# A nanobody against a TadG-like Flp pilus-assembly protein

A phenylalanine on a β-strand was the most distinctive residue of this site, an aromatic ring in a neighbourhood rich in acidic side chains. It belonged to the Flp pilus-assembly TadG-like N-terminal domain-containing protein of *Candidatus* Aquiluna sp. IMCC13023, and the sequence used may be just one domain of that protein.

Target: MLLLSAVSIATSLALERTRLQVVADLGSLTAADTLRGLISGIPCENAELIAVSNGSFLDSCRIVGSDASVELTKHSGFVELFAFSDAGSPTD

Starting nanobody (VHH): QVQLQESGGGLEQPGGSLRLSCATSGVGFKLGDSGWYRQAPGKQRELVATFDVLGIRDYADFVEGRFTISRDNAKNTVYLQMNGLRPEDTAVYYCHARVFFLDTDSIDKYWGQGTQVTVSS

Predicted starting complex, target first:
């Protein structure tokens, strides 16, 4: 019973981590698209809306050259999950 | 360049009330998601309440409707109104904010120094 419960909790956290990573990738891509002018707005503000709209927080956002880097966190009970993503625009 | 400063903590009796404030000072910023965390001695830091950029408020289950988070955007200040205080609410309370810096188009996470809340029996 305890081993089966631990495996179920670990599987659920792994799925949540994967979902958070997808949101982080979307956030960095959205910021990069905004930087390129494909989306209106401000790159890190757009990334913030992505994170919040998907139940997470944008802890860090940086624009360096044509690249956007984000760090997201999400609370799952007493556990805090993290995801990082970098998105660079190809040479425009 | 940005500092978060908590105030409003102190000693209270069970059933009492306290209002915590977290003022954010600095230039060229907007507040993002904000929140309150607490840490009792020997325990892990735990989330108490959040106020996100969409204005949605969320609370930990142990709050049980006793606390209310609010924000005054004109003053860049986040509040936690704490009613029905219990001895188990005794902890250091930290405010937490994500801050957007307009001139650099960047976001960073900041913590306050903490304010002690003590509820005696």

All structures and binding outcomes here were predicted by computer, and none was measured. Numbering runs sequentially along each chain rather than by an antibody scheme.

The phenylalanine was target Phe57, contacted at the outset by binder Asp33, Thr50 and Arg98. The nanobody's CDR3 ran along the same strand, from target Leu58 to Arg62, and reached Cys44 and Glu45 in a neighbouring helix. CDR2 covered target Val52 farther along that helix, while framework residues Tyr37 and Leu47 met target His75. Each variant carried mutations in the nanobody and was compared with the baseline, the best design up to that point.

## CDR3 at the strand and helix

The first variant combined p.Arg57Thr with p.Lys109Ala, and computed binding went down sharply. Binder Arg57 had made no stable contact, whereas Lys109 had packed on target Asp59 with a salt bridge and a backbone hydrogen bond. Losing the charge pair was a possible cause, but the variant had no reliable pose in which to check.

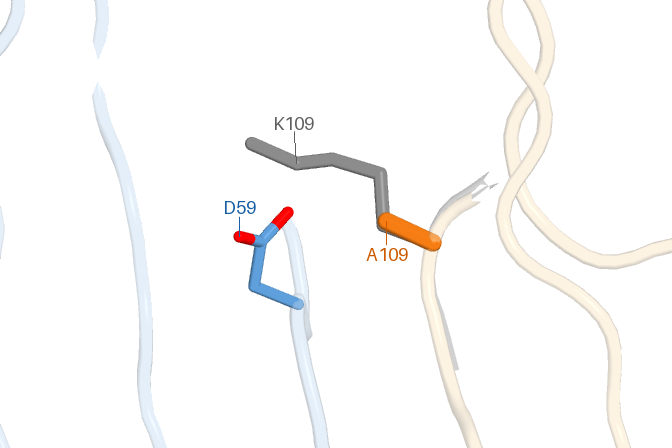
The p.Lys109Ala mutation beside target Asp59, with the old side chain gray, the new one orange and target residues blue, as in all the close-ups. Throughout, dashed lines are the polar contacts of just the one model drawn; the text goes by what most predictions agree on, which may be fewer bonds.

With p.Asp105Gly and p.Ser106Lys, computed binding also went far down, and the complex could not be modelled confidently. Binder Asp105 had rested on target Ile42, Pro43 and Cys44, hydrogen-bonding to the Cys44 backbone; Ser106 had only grazed Cys44, Cys61 and Arg62. Glycine may have loosened the loop, or lysine may have been repelled by target Arg62.

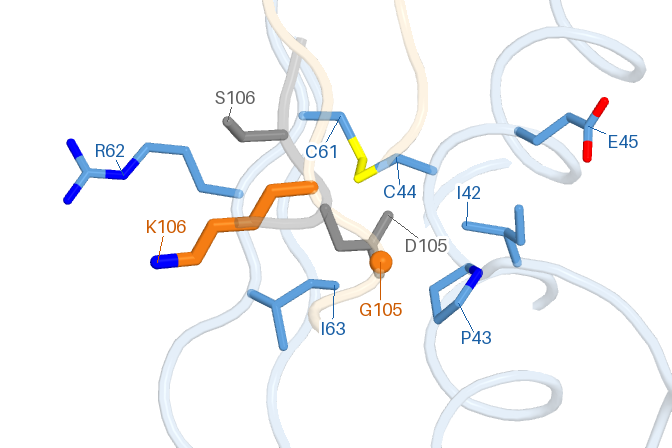
Mutations p.Asp105Gly and p.Ser106Lys near target Ile42 to Glu45 and Cys61 to Ile63.

Pairing p.Arg57Thr with p.Phe100Arg made computed binding go up, and this variant became the baseline. Binder position 57 still had no stable contact. Phe100 had lain across target Ile42, Cys44 and Glu45, while Arg100 packed on Glu45 and took over the salt bridge from binder Lys30. Matching that acid with a positive charge was the likelier source of the gain, which came despite Arg98 leaving target Leu58 and Asp105 leaving target Pro43.

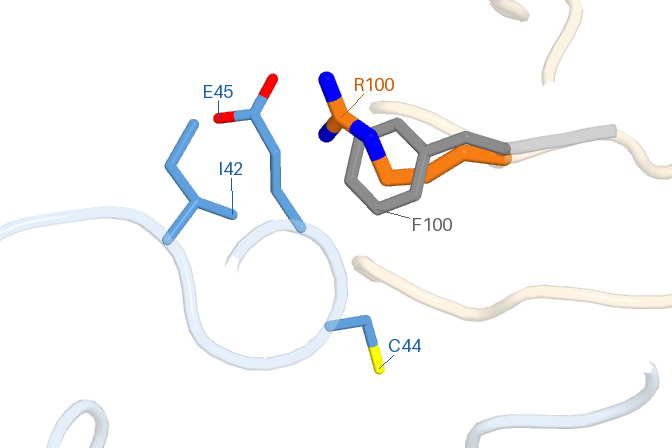
The p.Phe100Arg mutation with target Ile42, Cys44 and Glu45.

## CDR2 and CDR1 around Val52 and Phe57

Computed binding went up with p.Ile56Arg alone, which was carried forward. The isoleucine had no steady partner, but the longer arginine hydrogen-bonded to the backbone of target Val52. Arginine is a good donor to backbone carbonyls, though the appearance of this bond did not establish that it caused the gain.

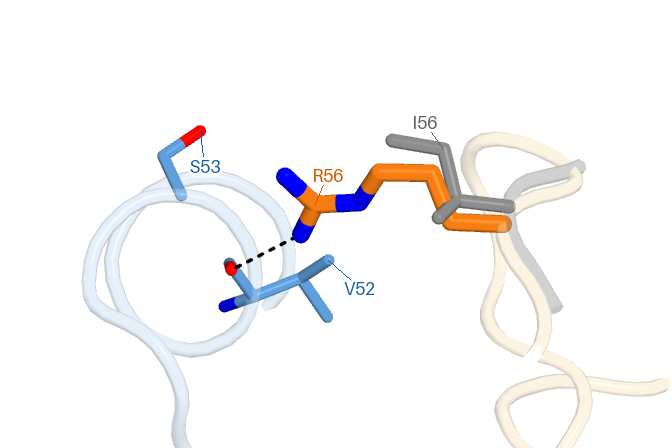
The p.Ile56Arg mutation next to target Val52 and Ser53.

Next came p.Asp33Ser and p.Asp103Glu; computed binding went up and both were kept. Binder Ser33 packed on target Phe57 as the aspartate had, position 103 remained without a stable contact, and binder Arg98 regained its packing on target Leu58. Removing an acid near target Glu48 might have helped, but the contacts offered no clear explanation.

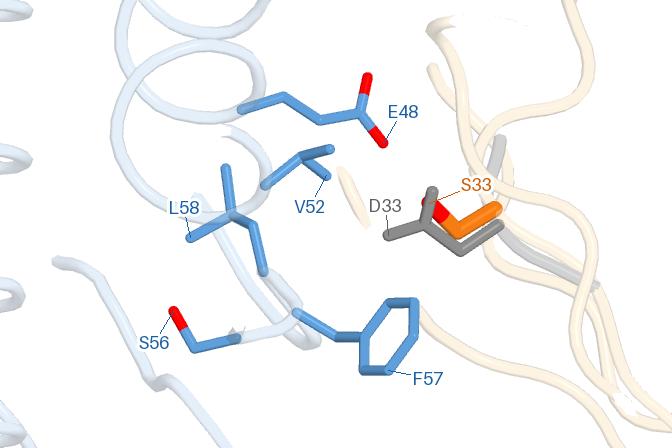
The p.Asp33Ser mutation among target Glu48, Val52, Ser56, Phe57 and Leu58.

## CDR3 along the strand from Phe57 to Ile63

For p.Ile107Tyr with p.Asp108Gln, computed binding went down steeply. Binder Ile107 had sat among target Cys44, Glu48, Leu58 and Cys61. Tyrosine kept the backbone bond to Cys61 and hydrogen-bonded to Glu48, but left Cys44. Gln108 gave up the salt bridge to target Arg62 and merely brushed Asp59. Binder Ala-rich contacts were not involved; instead Lys109 lost its backbone bond to target Asp59, and Arg98 and Arg100 each lost some packing, suggesting that the loop had been unsettled.

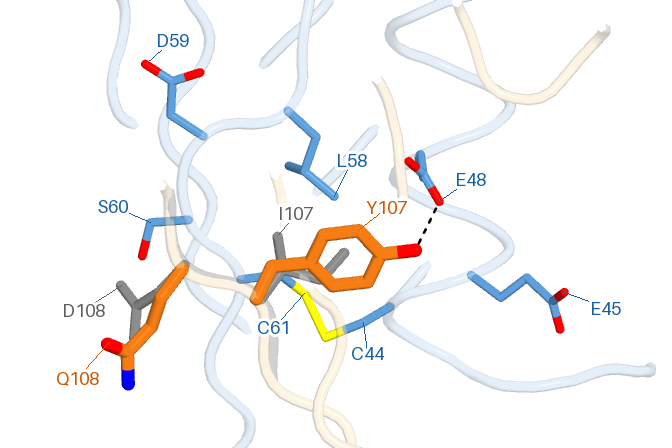
Mutations p.Ile107Tyr and p.Asp108Gln with target Cys44, Glu45, Glu48 and Leu58 to Cys61.

The combination of p.Ser106His and p.Lys109Ala sent computed binding up and gave a new baseline. Where serine had hardly made contact, binder His106 packed on target Arg62 and Ile63 and hydrogen-bonded to the Ile63 backbone, plausibly extending the hold along the strand. Ala109 lost the salt bridge to target Asp59 but kept the packing and backbone bond. Both mutations of the first variant were now accommodated, so that early drop apparently depended on the surrounding sequence.

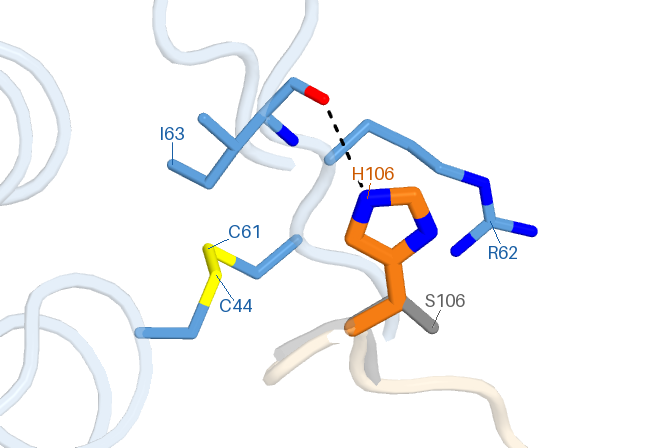
The p.Ser106His mutation beside target Cys44, Cys61, Arg62 and Ile63.

On its own, p.Arg98Asn drove computed binding far down. Binder Arg98 had packed on target Phe57 and Asp59 and formed a salt bridge with the latter. The shorter, neutral asparagine hydrogen-bonded to target Glu48 instead, as did binder Ser33, which left Phe57. Binder Tyr37 moved from target His75 to Phe57. Arginine's reach and charge thus seemed to hold this side of the interface in place.

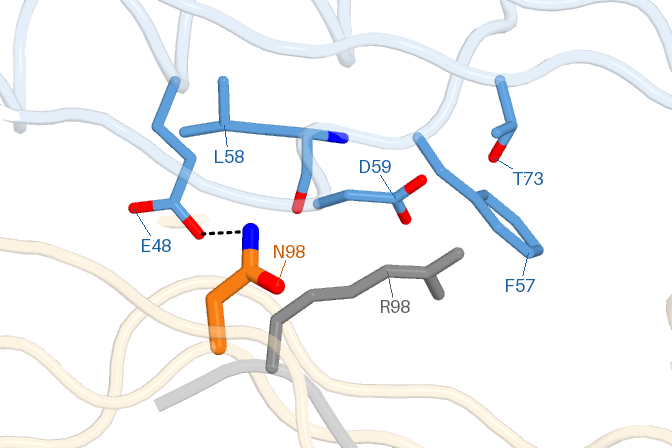
The p.Arg98Asn mutation with target Glu48, Phe57, Leu58, Asp59 and Thr73.

Computed binding went down heavily when p.Gly32Ser accompanied p.Ile107Phe. Binder Ser32 gained a hydrogen bond to target Glu48, and Phe107 added target Glu45 and Ser60 to the isoleucine's contacts. However, binder His106 lost its hold on target Ile63, and Ala109 stopped packing on target Asp59. The ring may have displaced its neighbours, although the serine could not be excluded as a cause.

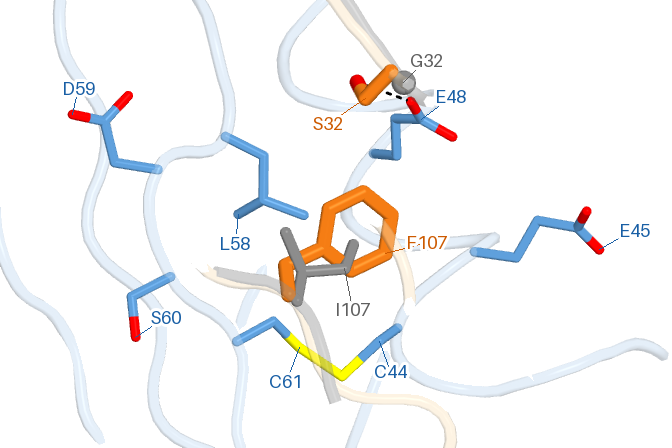
Mutations p.Ile107Phe and p.Gly32Ser near target Cys44, Glu45, Glu48 and Leu58 to Cys61.

## CDR2 and the centre of the interface

The p.Arg56Leu variant left computed binding about the same, and the baseline stood. Leucine lost the hydrogen bond to the target Val52 backbone and made no stable contact of its own. That bond therefore looked dispensable, and the contacts did not explain why leucine matched arginine when isoleucine had not.

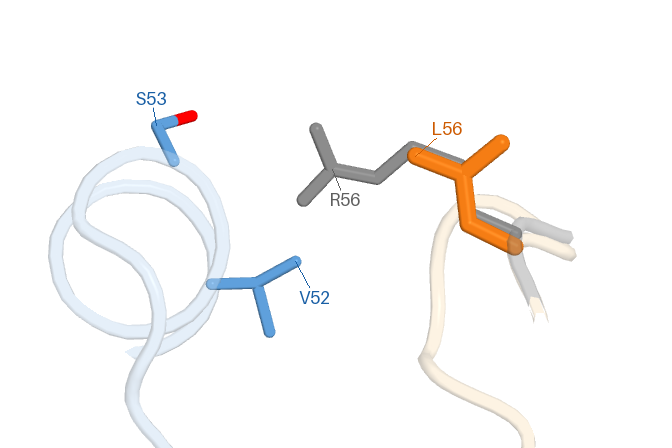
The p.Arg56Leu mutation next to target Val52 and Ser53.

Together, p.Asp52Tyr and p.Ile107Asp brought computed binding far down, with no dependable pose. Binder Asp52 had packed on target Val52, and Ile107 had filled the space by target Cys44, Leu58 and Cys61. An aspartate in that largely nonpolar spot, close to target Glu48, would probably be unfavourable, but the tyrosine might also have contributed.

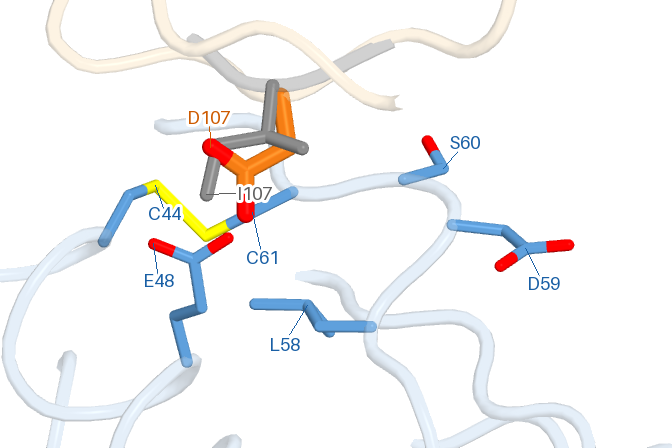
The p.Ile107Asp mutation, overlaid on the earlier design's pose, with target Cys44, Glu48 and Leu58 to Cys61.

With p.Arg98Gly, computed binding went down, though less than with asparagine. Glycine lost the salt bridge to target Asp59 and scarcely reached Phe57. Binder His96 now packed on that ring, but Thr50 left it, and Tyr37 lost its hydrogen bond to target His75. The new contacts, including binder Leu54 on target Leu49, apparently could not make up for the arginine.

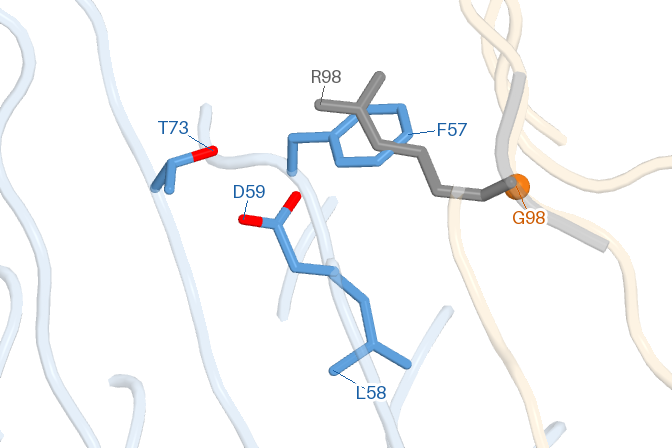
The p.Arg98Gly mutation with target Phe57, Leu58, Asp59 and Thr73.

A variant carrying p.Ser33Tyr and p.Ile107Trp saw computed binding go down sharply, and its placement on the target was uncertain. Large aromatics had replaced both the small binder Ser33 against target Phe57 and Ile107 between helix and strand. Crowding at either position was a reasonable inference.

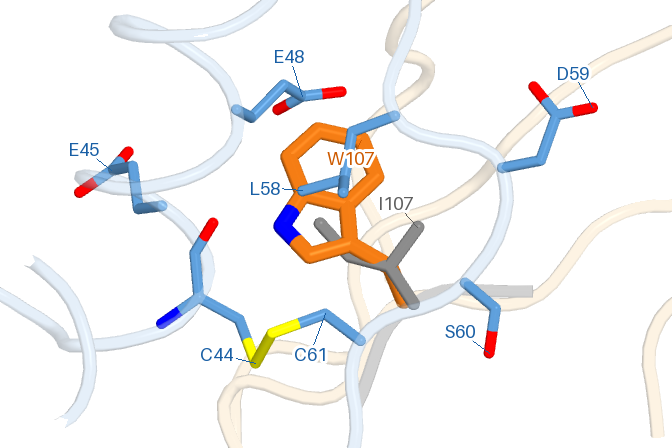
The p.Ile107Trp mutation, overlaid on the earlier design's pose, with target Cys44, Glu45, Glu48 and Leu58 to Cys61.

When p.Asp52Tyr was made alone, computed binding went down. The tyrosine kept the contact with target Val52 and added Phe57, but binder Leu54 shifted from Val52 to target Leu49, and Arg56 lost its hydrogen bond. Its bulk seemed to disturb CDR2. This drop was smaller than that of the earlier pair, implying that Asp107 had added a penalty there.

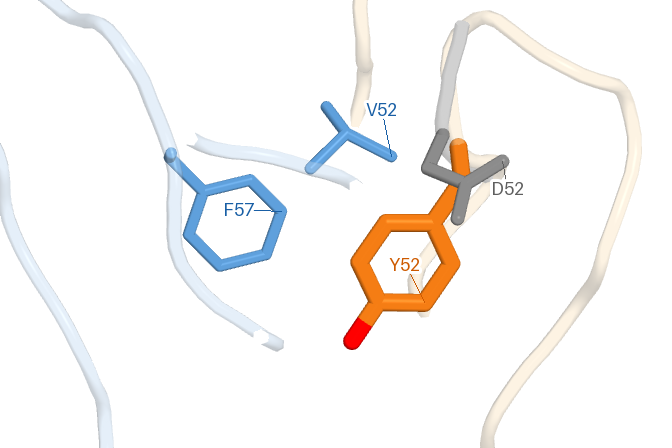
The p.Asp52Tyr mutation beside target Val52 and Phe57.

## The CDR loops across Phe57, Cys44 and Ile63

Combining p.Arg98His with p.Asp105Glu took computed binding far down and left no trustworthy pose. Histidine, short and mostly neutral, was unlikely to reproduce the salt bridge from binder Arg98 to target Asp59. Glutamate kept the charge of binder Asp105, but its extra length may have spoiled the bond to the target Cys44 backbone. The two effects could not be separated.

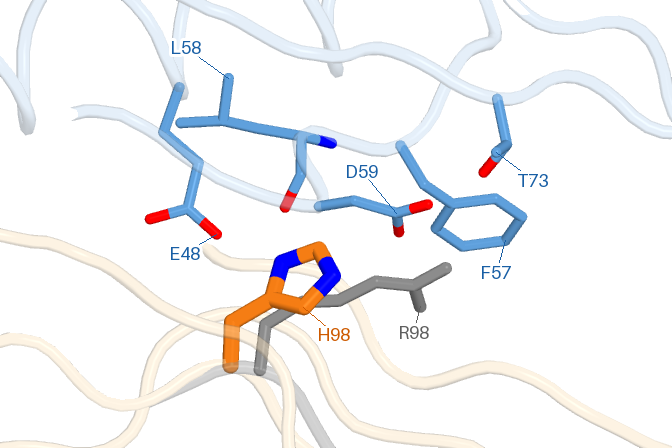
The p.Arg98His mutation with target Glu48, Phe57, Leu58, Asp59 and Thr73.

After p.Ser33Asp and p.Asp52Thr, computed binding was essentially unchanged, so neither was adopted. Binder Asp33 still packed on target Phe57, despite lying near the like charge of Glu48. Thr52 kept the contact with target Val52, while binder Arg56 lost its hydrogen bond. Unless the mutations offset each other, the charge at position 33 mattered little.

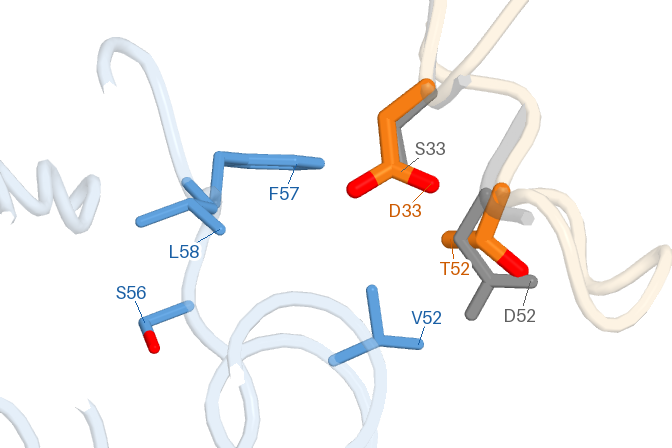
Mutations p.Ser33Asp and p.Asp52Thr among target Val52, Ser56, Phe57 and Leu58.

For p.Arg100Tyr plus p.Asp105Asn, computed binding went down by a wide margin, and no confident complex emerged. Tyrosine could not supply the salt bridge of binder Arg100 to target Glu45, and asparagine removed the charge from binder Asp105 beside target Ile42 and Cys44. Since the starting design had held a pose with phenylalanine at 100, suspicion leaned towards the asparagine.

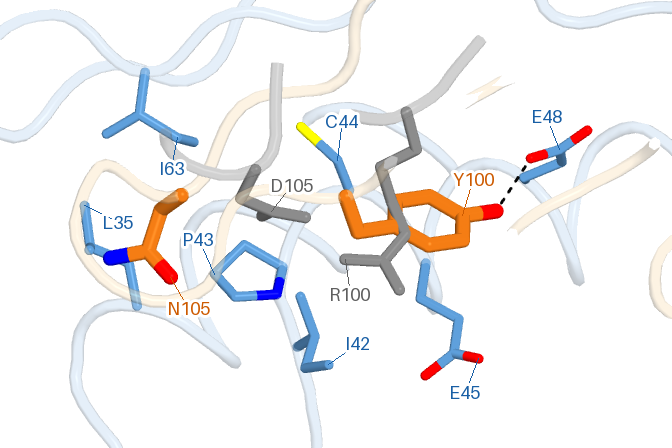
Mutations p.Asp105Asn and p.Arg100Tyr with target Leu35, Ile42 to Glu45, Glu48 and Ile63.

Computed binding held about level with p.Asp52Asn, which was not retained. Asparagine packed on target Val52 as aspartate had, and binder Arg56 again lost its hydrogen bond. Alongside threonine and tyrosine, this suggested that size counted for more than charge at binder position 52.

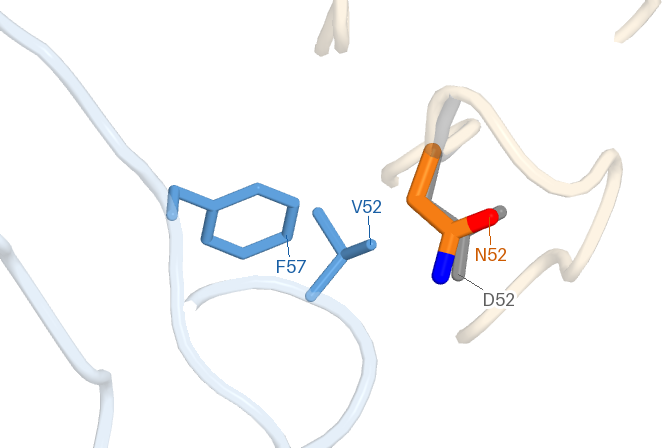
The p.Asp52Asn mutation beside target Val52 and Phe57.

With p.His106Pro and p.Ala109Lys, computed binding went down sharply. Binder Lys109 restored the salt bridge to target Asp59, but Pro106 lost target Ile63 and only skimmed Cys44, Cys61 and Arg62. Proline has no hydrogen-bonding side chain and constrains the backbone, making it the more probable cause.

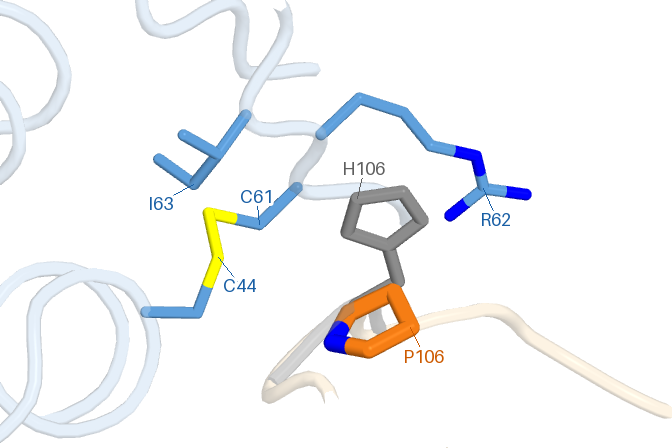
The p.His106Pro mutation beside target Cys44, Cys61, Arg62 and Ile63.

## The whole interface

The best design was the baseline established by p.Ser106His and p.Lys109Ala, which also carried p.Asp33Ser, p.Ile56Arg, p.Arg57Thr, p.Phe100Arg and p.Asp103Glu. Its computed binding was far above that of the starting nanobody, and its interface was predicted with confidence.

Final nanobody: QVQLQESGGGLEQPGGSLRLSCATSGVGFKLGSSGWYRQAPGKQRELVATFDVLGRTDYADFVEGRFTISRDNAKNTVYLQMNGLRPEDTAVYYCHARVRFLETDHIDAYWGQGTQVTVSS

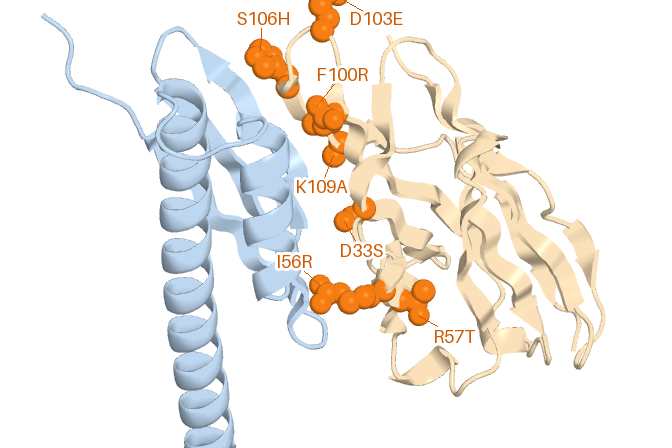
The final complex, with the target pale blue, the binder pale orange and the side chains that differ from the start shown as orange spheres.

The predictions favoured a binder whose CDR3 followed the target strand, making backbone hydrogen bonds from position 107 to target Cys61 and from 109 to target Asp59. The best-supported side chain was binder Arg98, long enough to lie on target Phe57 and pair with Asp59. Less directly, they favoured binder Arg100 opposite target Glu45, Asp105 at the target Cys44 backbone, His106 against target Ile63, a compact hydrophobic Ile107 between helix and strand, and Asp108 opposite target Arg62. Evidence for these came from paired mutations.

Around target Val52 and Phe57, small polar residues suited binder positions 33 and 52, with charge seemingly secondary, and position 56 accepted arginine or leucine. Binder Tyr37 and Leu47 covered target His75 but were never mutated. The predictions argued against shortening Arg98 or placing tyrosine at 52 and, more tentatively, against replacing Asp105, proline at 106, and an aromatic or acidic residue at 107.